User: Which surface of profilin from Tritrichomonas foetus does this 70-residue minibinder cover?

Target: MSWVAYLAPIEQVSAGSAIISQQGAHCGHKGDWKANQAEEVNYANIFKNPSSYAGQSLTFGGKKFMVNRALDDMVMAQAGKEGVILQKSKTVIVCAHYVEGQVAGNVSARVDLVVRQLVDNGC

Starting binder: GSPSEKERMAEIKEFLNAGIRRLLDMLERAEDDPELVEKLEEKLAVLMDMEYELREMMEEEEKEEEEEEQ

The two are predicted to dock like this:
């Protein structure tokens, strides 16, 4: 399975993107993806109880982002004009990092697009 | 007579999904050719965007029908 191919639409609007397993194992990435293994494991653990992260923080590349939206399958976190978006499918989590000049809503839409394609393909 | 608009949209969506699956398969086999990979990824992103727009239109119609029943 080529996980990297799924990230093509997100690459167009983001600074970095990745797919991780629901256990936090790295499956593939595009762009400047700065999350380390511990951070990716934490992203997977968020979805065990995402509502508990509302108003909390996560880290990406060692930088703190405040969670401003936490749903059953989607988390958005922000640090100024920079942000991280996580959204899970049946078997994996699609992740994106955007910076100043990129639009959070566009990135969120492209993440959702990829997740829906993964679900259609059994993932 | 002809298929309803809903049925036509579903047929177009399946055509797009078939193309997306084909491009993903081609990309899995193209790993040693970066120019081909770039071209296929561009096409994949276009098809995925079209399918997503169509999916959103279909979902919006379903939501509007739900609201009218209330």
């Amino acid at each position: 399975m080529s996980w990297v191919a799924y990230l093509a639409p997100i690459e167009q609007v983001s600074a970095g993107s990745a797919i991780i397993s629901q256990q936090g194992a790295h499956c593939g990435h595009k762009g400047d993806w700065k999350a380390n293994q511990a951070e990716e494991v934490n992203y997977a653990n968020i979805f065990k109880n995402p509502s508990s992260y509302a108003g909390q923080s996560l880290t990406f590349g060692g930088k703190k982002f405040m969670v401003n939206r936490a749903l059953d399958d989607m988390v958005m976190a922000q640090a100024g004009k920079e942000g991280v978006i996580l959204q899970k499918s049946k078997t994996v989590i699609v992740c994106a990092h955007y910076v100043e000049g990129q639009v959070a809503g566009n990135v969120s839409a492209r993440v959702d697009l990829v997740v829906r394609q993964l679900v259609d393909n059994g993932c | 007579g002809s298929p309803s608009e809903k049925e036509r949209m579903a047929e177009i969506k399946e055509f797009l999904n078939a193309g997306i699956r084909r491009l993903l398969d081609m990309l899995e086999r193209a790993e040693d050719d970066p120019e081909l990979v770039e071209k296929l990824e561009e096409k994949l992103a276009v098809l995925m965007d079209m399918e997503y727009e169509l999916r959103e239109m279909m979902e919006e119609e379903e939501k509007e029908e739900e609201e009218e029943e209330q």

Model: The binder's two helices lie across two target helices: one near the N-terminus, carrying Ala5, Tyr6, Ala8 and Pro9, and one near the C-terminus, carrying Arg110, Leu113, Arg116, Gln117 and Asp120. All structures and effects here come from comparing computed models, not from measurements.

User: What happens with tryptophan in place of the binder's Arg55 and lysine in place of its Glu59?

Model: Arg55 lies against the target's Arg116 and forms a salt bridge with Asp120, while Glu59 pairs with Arg116. Predicted binding is greatly reduced, and the variant has no reliable placement. Losing both charge pairs may be responsible, but the mutations cannot be judged separately.

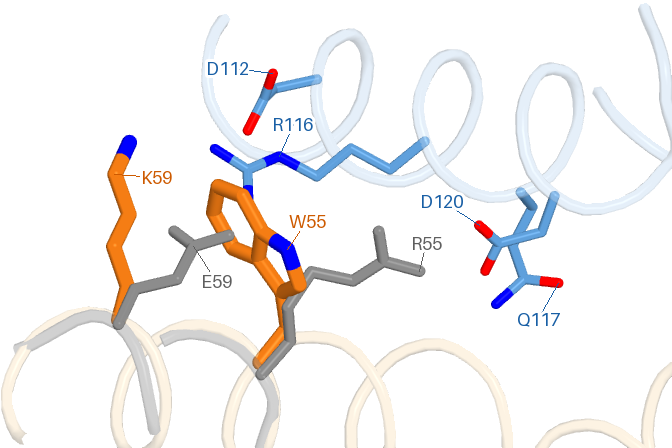
Tryptophan at binder position 55 and lysine at 59, overlaid on the earlier pose near target Arg116 and Asp120, with old side chains gray, new ones orange and target residues blue. Only one of the repeated predictions is pictured each time, with dashes for its possible hydrogen bonds; only those that persist from model to model count as bonds in the text.

User: And asparagine in place of Ile20, with leucine in place of Met48?

Model: Ile20, on the first helix, touches the target's Gln117. Met48, on the second, reaches Pro9, Leu113, Val114 and Gln117. The pair is computed to be very unfavorable, leaving the docking uncertain. Asparagine is polar and leucine has less reach than methionine, so either could spoil the packing.

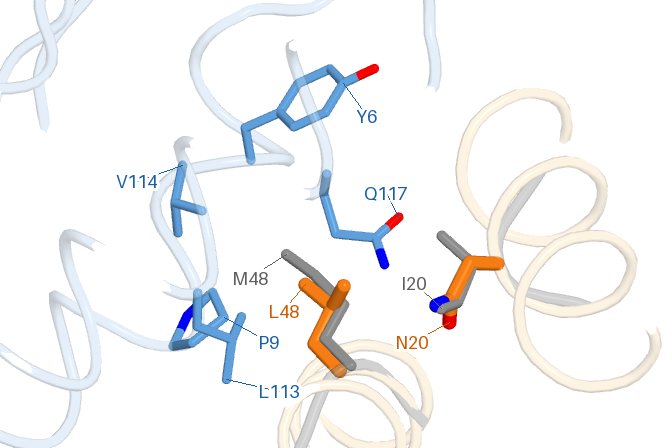
Asparagine at 20 and leucine at 48, overlaid on the earlier pose near target Pro9, Leu113 and Gln117.

User: What about arginine in place of Asp25?

Model: This first-helix aspartate has no lasting contact with the target. Predicted binding is essentially unchanged. Arginine finds no partner either, which probably explains why reversing the charge matters so little.

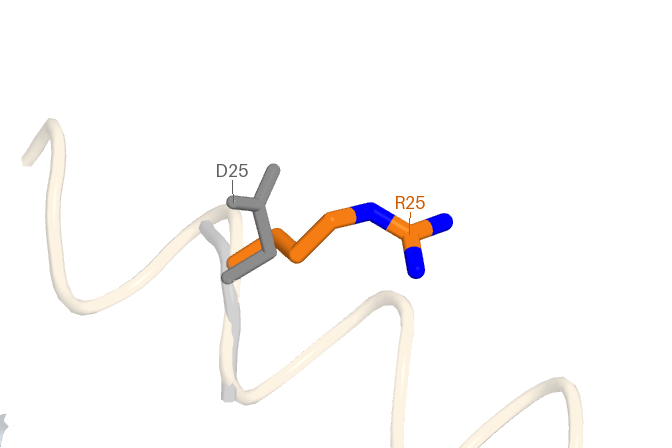
Arginine at binder position 25, with no target residue close enough to draw.

User: Suppose we put isoleucine in place of Met48 and tryptophan in place of Glu51.

Model: Met48 bridges the two target helices, and Glu51 hydrogen-bonds to the target's Gln117, close to the like-charged Asp120. The combination is expected to hurt badly, and no trustworthy pose emerges. Isoleucine's branching or tryptophan's bulk could each be to blame.

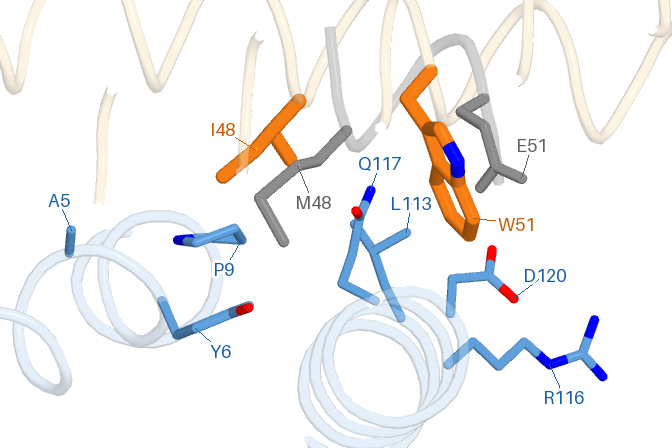
Isoleucine at 48 and tryptophan at 51, near target Pro9, Leu113, Gln117 and Asp120.

User: What does alanine in place of Glu28 do?

Model: Glu28, late in the first helix, hydrogen-bonds to the backbone of the target's Met1. The mutation is predicted to be severely damaging, with no dependable binding position. Alanine's methyl group cannot make that bond, which suggests that the glutamate anchors this end of the interface.

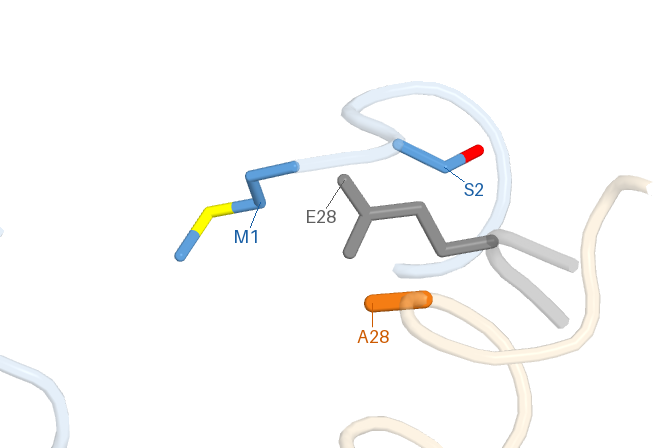
Alanine at 28, beside target Met1 and Ser2.

User: And proline in place of Ile20, plus isoleucine in place of Glu51?

Model: Both original residues meet the target's Gln117, one by packing and one by a hydrogen bond. Predicted binding is sharply reduced, and the complex is poorly defined. Proline may distort the first helix and isoleucine's side chain cannot hydrogen-bond, though their shares are unknown.

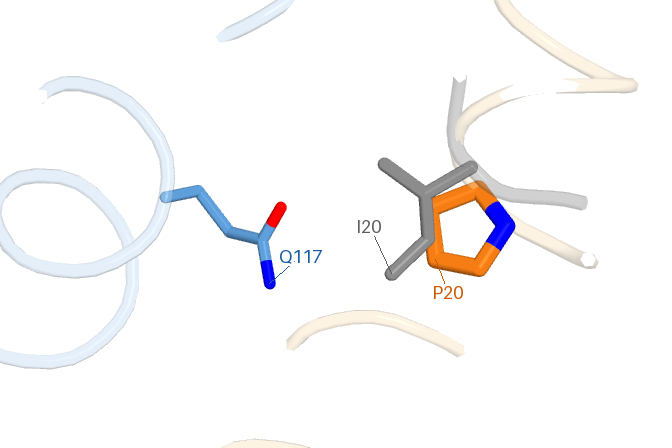
Proline at 20, overlaid on the earlier pose beside target Gln117.

User: How about glutamine in place of Met48, alone?

Model: Met48 sits among the target's Pro9, Leu113, Val114 and Gln117. This variant is computed to be highly unfavorable and cannot be placed with confidence. Glutamine is similar in length, so the likely problem is a polar amide in a largely nonpolar site.

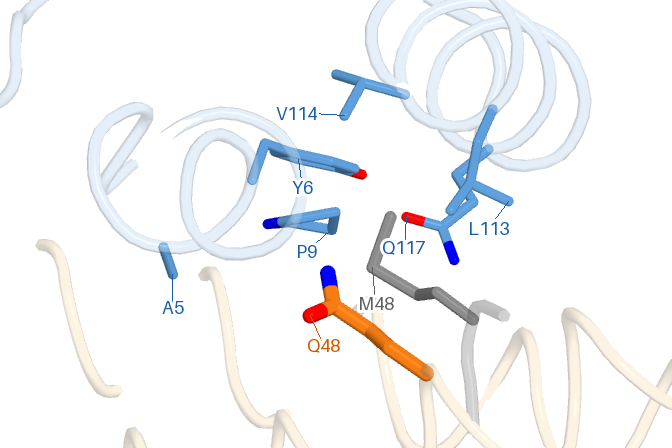
Glutamine at 48, among target Tyr6, Pro9, Leu113, Val114 and Gln117.

User: What about lysine in place of Glu38?

Model: Glu38, early in the second helix, makes no consistent target contact. Predicted binding is improved, and this becomes the best design so far. Lysine makes none either, so contacts do not explain the gain; it might ease repulsion within this very acidic binder.

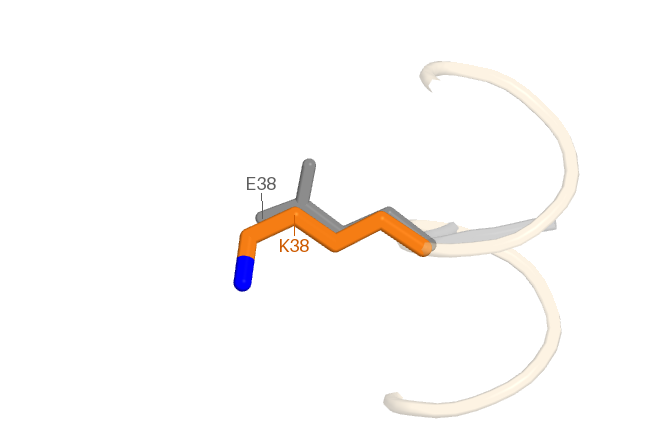
Lysine at binder position 38, with no target residue in drawing range.

User: Keeping Lys38, what does tyrosine in place of Leu16 do?

Model: Leu16, on the first helix, has no stable hold on the target. The mutation is expected to hurt considerably. Tyrosine also stays clear of the target, so the cause is uncertain, though its larger ring could disturb the binder's own packing.

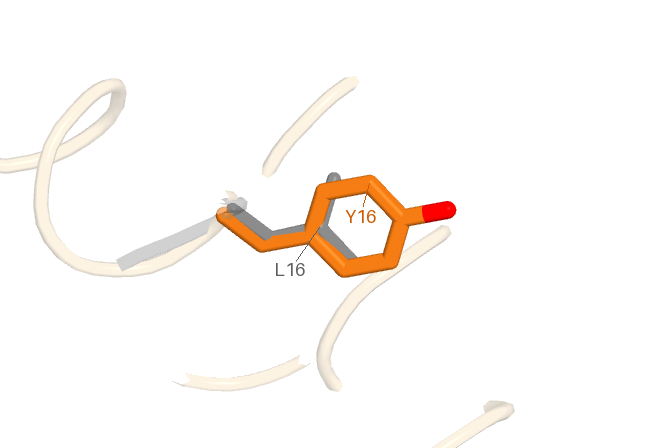
Tyrosine at binder position 16, with no target residue near enough to show.

User: And isoleucine in place of Met58?

Model: Met58 lies on the second helix without regularly touching the target. The swap is predicted to be tolerated, with no clear gain, so methionine stays. Isoleucine is likewise nonpolar and out of contact, which probably makes the two interchangeable.

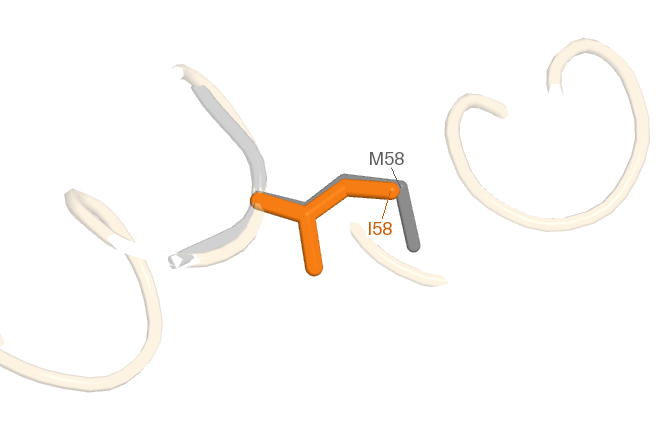
Isoleucine at binder position 58, with no target residue drawn.

User: What happens with lysine in place of Glu56?

Model: In the best design so far, Glu56 forms a salt bridge with the target's Arg116. The mutation is predicted to be advantageous and is carried forward. Lysine has no persistent target contact, while the binder's Met48 gains the target's Tyr6 and loses Val114. That rearrangement may contribute, but the contacts do not clearly explain why giving up a salt bridge helps.

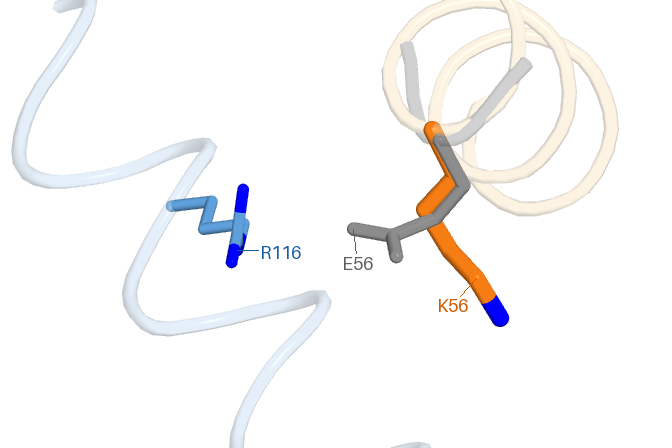
Lysine at 56, near target Arg116.

User: With Lys38 and Lys56 present, what about serine in place of Arg55?

Model: Arg55 still rests on the target's Arg116, despite their like charges, and pairs with Asp120. Predicted binding is reduced. Serine keeps neither contact, and the binder's Glu51 loses its hydrogen bond to Gln117. Met48 trades Tyr6 for Val114, and binder Ala45 picks up Ala8. Serine is probably too short to secure this edge, and it lacks the charge.

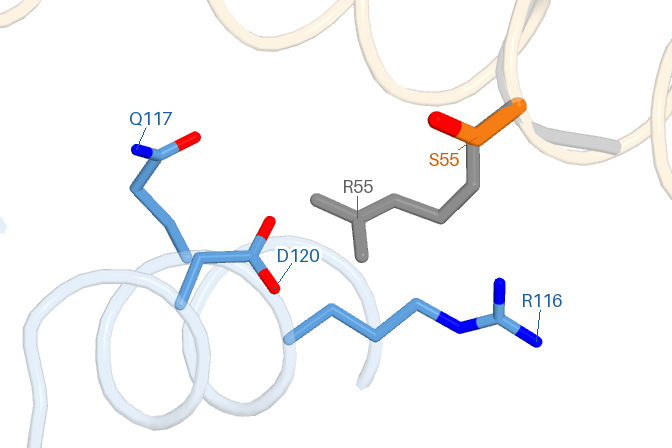
Serine at 55, near target Arg116, Gln117 and Asp120.

User: And proline in place of Leu54?

Model: Leu54 sits within the second helix and makes no sustained target contact. This is computed to be strongly unfavorable, with no convincing pose. Proline lacks the backbone hydrogen a helix needs, so it may bend the segment carrying the binder's Glu51, Tyr52 and Arg55.

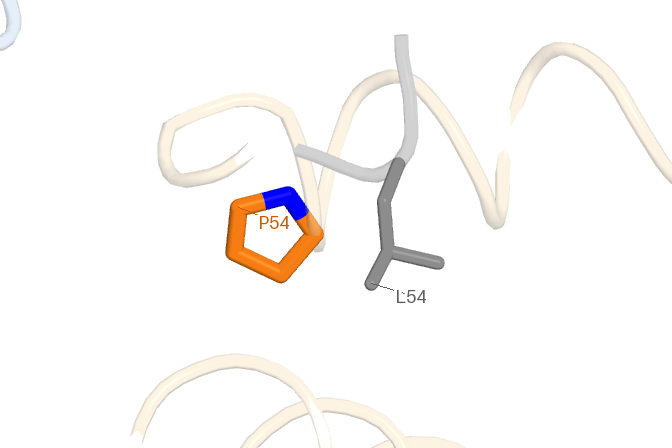
Proline at binder position 54, overlaid on the earlier pose, with no target residue close enough to draw.

User: What about glutamate in place of Asp49 and methionine in place of Tyr52?

Model: Asp49, initially paired with the target's Arg110, now only grazes it and Leu113. Tyr52 hydrogen-bonds to Asp112 and lies against Asp112, Leu113 and Arg116. Together the mutations are predicted to be very damaging, and the binding position becomes uncertain. Losing tyrosine's ring and hydroxyl is a plausible cause, though this variant cannot establish it.

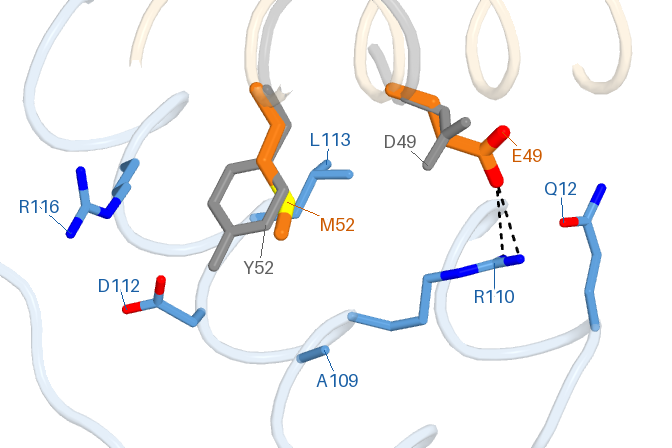
Glutamate at 49 and methionine at 52, near target Arg110, Asp112, Leu113 and Arg116.

User: And valine in place of Ala45, with glutamate in place of Asp49?

Model: Ala45 touches only the target's Pro9, and Asp49 just brushes Arg110 and Leu113. Predicted binding is greatly improved, making this the best design so far. Valine contacts Ala8, Pro9 and Gln12, and glutamate forms a salt bridge with Arg110, although the binder's Glu28 loses a hydrogen bond to the backbone of Ser2. Fuller packing and longer reach may both help, and neither can take sole credit. The result also points toward the loss of Tyr52 as the previous variant's problem.

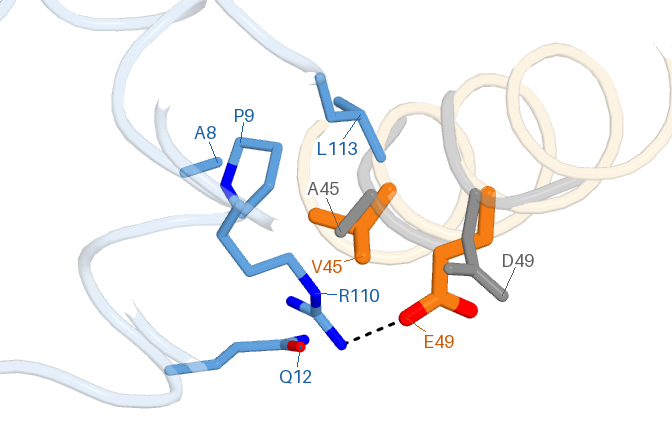
Valine at 45 and glutamate at 49, near target Ala8, Pro9, Gln12 and Arg110.

User: From there, what does phenylalanine in place of Val45 do?

Model: Val45 nestles against the target's Ala8, Pro9 and Gln12. The mutation is expected to hurt a great deal. Phenylalanine touches Pro9 and Arg110 instead, and the binder's Glu49 loses its salt bridge. Glu28 stops packing against Met1, and Met48 shifts from Tyr6 to Val114. The ring seems too large, unsettling the interface despite a new salt bridge between binder Lys13 and target Asp120.

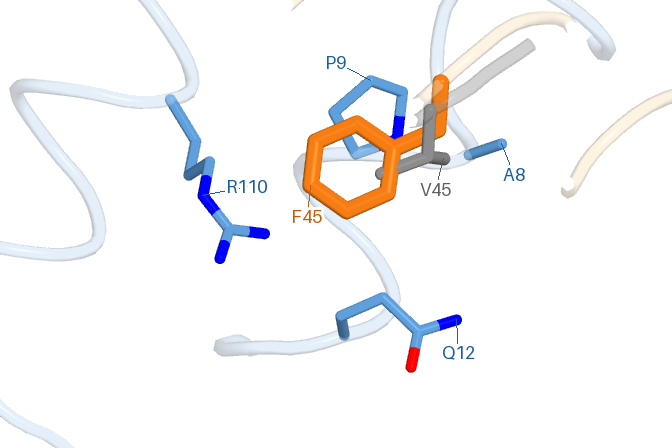
Phenylalanine at 45, near target Ala8, Pro9, Gln12 and Arg110.

User: How about proline in place of Arg55?

Model: Arg55 leans on the target's Arg116 and pairs with Asp120. The variant is computed to be unfavorable. Proline holds neither contact, and as with serine, Glu51 loses its bond to Gln117 and Met48 exchanges Tyr6 for Val114. New hydrogen bonds, from binder Asn17 to Gln117 and from Glu28 to Ser2, do not compensate. The resemblance suggests that losing arginine matters more than any helix distortion.

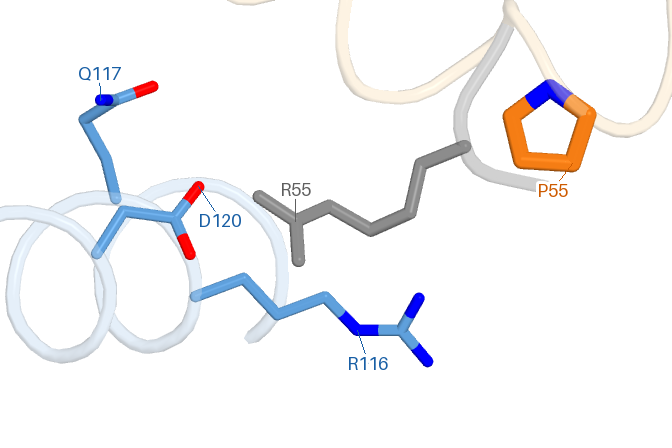
Proline at 55, near target Arg116, Gln117 and Asp120.

User: And aspartate in place of Glu59?

Model: Glu59 began paired with the target's Arg116 but has no regular partner in the best design so far. Predicted binding is about the same, and glutamate stays. Aspartate keeps the charge and also goes unpaired, so length seems unimportant here.

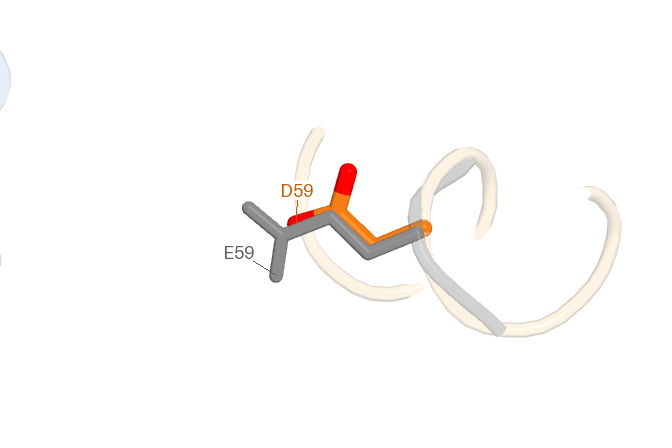
Aspartate at binder position 59, with no target residue in range.

User: What about glutamate in place of Pro34 and arginine in place of Glu62?

Model: These sit toward opposite ends of the second helix, and neither holds on to the target. The pair is predicted to be neutral and is not kept. Both new side chains also remain out of contact, the likely reason little changes.

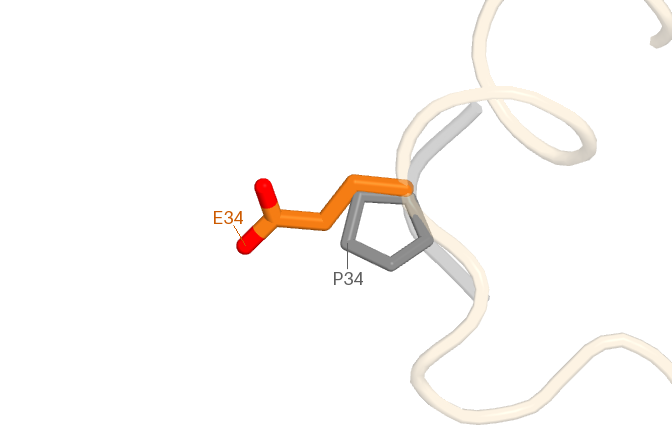
Glutamate at binder position 34, with no target residue close enough to show.

User: Which design is best overall?

Model: The one with Lys38, Val45, Glu49 and Lys56. Its predicted binding is greatly improved over the start, and its modelled interface is confident.

Final binder: GSPSEKERMAEIKEFLNAGIRRLLDMLERAEDDPELVKKLEEKLVVLMEMEYELRKMMEEEEKEEEEEEQ

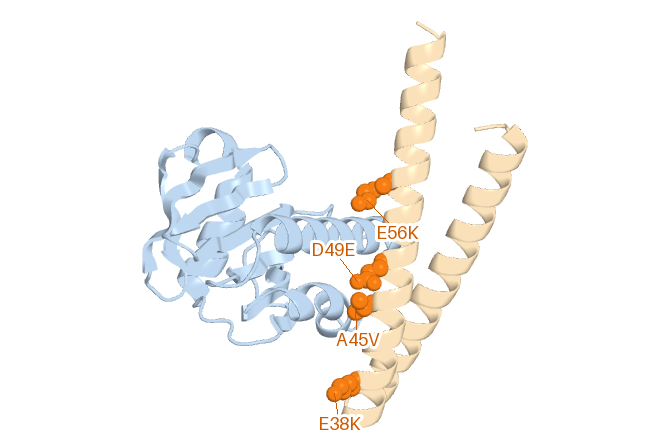
The whole final complex, with the target pale blue, the binder pale orange and side chains that differ from the start as orange spheres.

User: So what does this target want from a binder?

Model: The predictions favor a nonpolar center with polar anchors around it. In the center, methionine at binder position 48 spans the target's Tyr6, Pro9, Leu113 and Gln117, and a compact valine at 45 fits against Ala8, Pro9 and Gln12. The binder's Ile20, Leu24, Leu27 and Leu44 extend the packing.

Around it, the favored design has glutamate at 28 for the target's Met1 backbone, glutamate at 49 for Arg110 and arginine at 55 for Asp120. Glu51 bonds to Gln117 and Tyr52 to Asp112, though both were changed only alongside other mutations, and Glu41, never varied, pairs with the target's Lys30. Lysines at 38 and 56 are favored without lasting target contacts.

The predictions argue against a polar residue at 48, bulky rings at 45 or 16, proline within the binding helices, and removing the anchors at 28 or 55.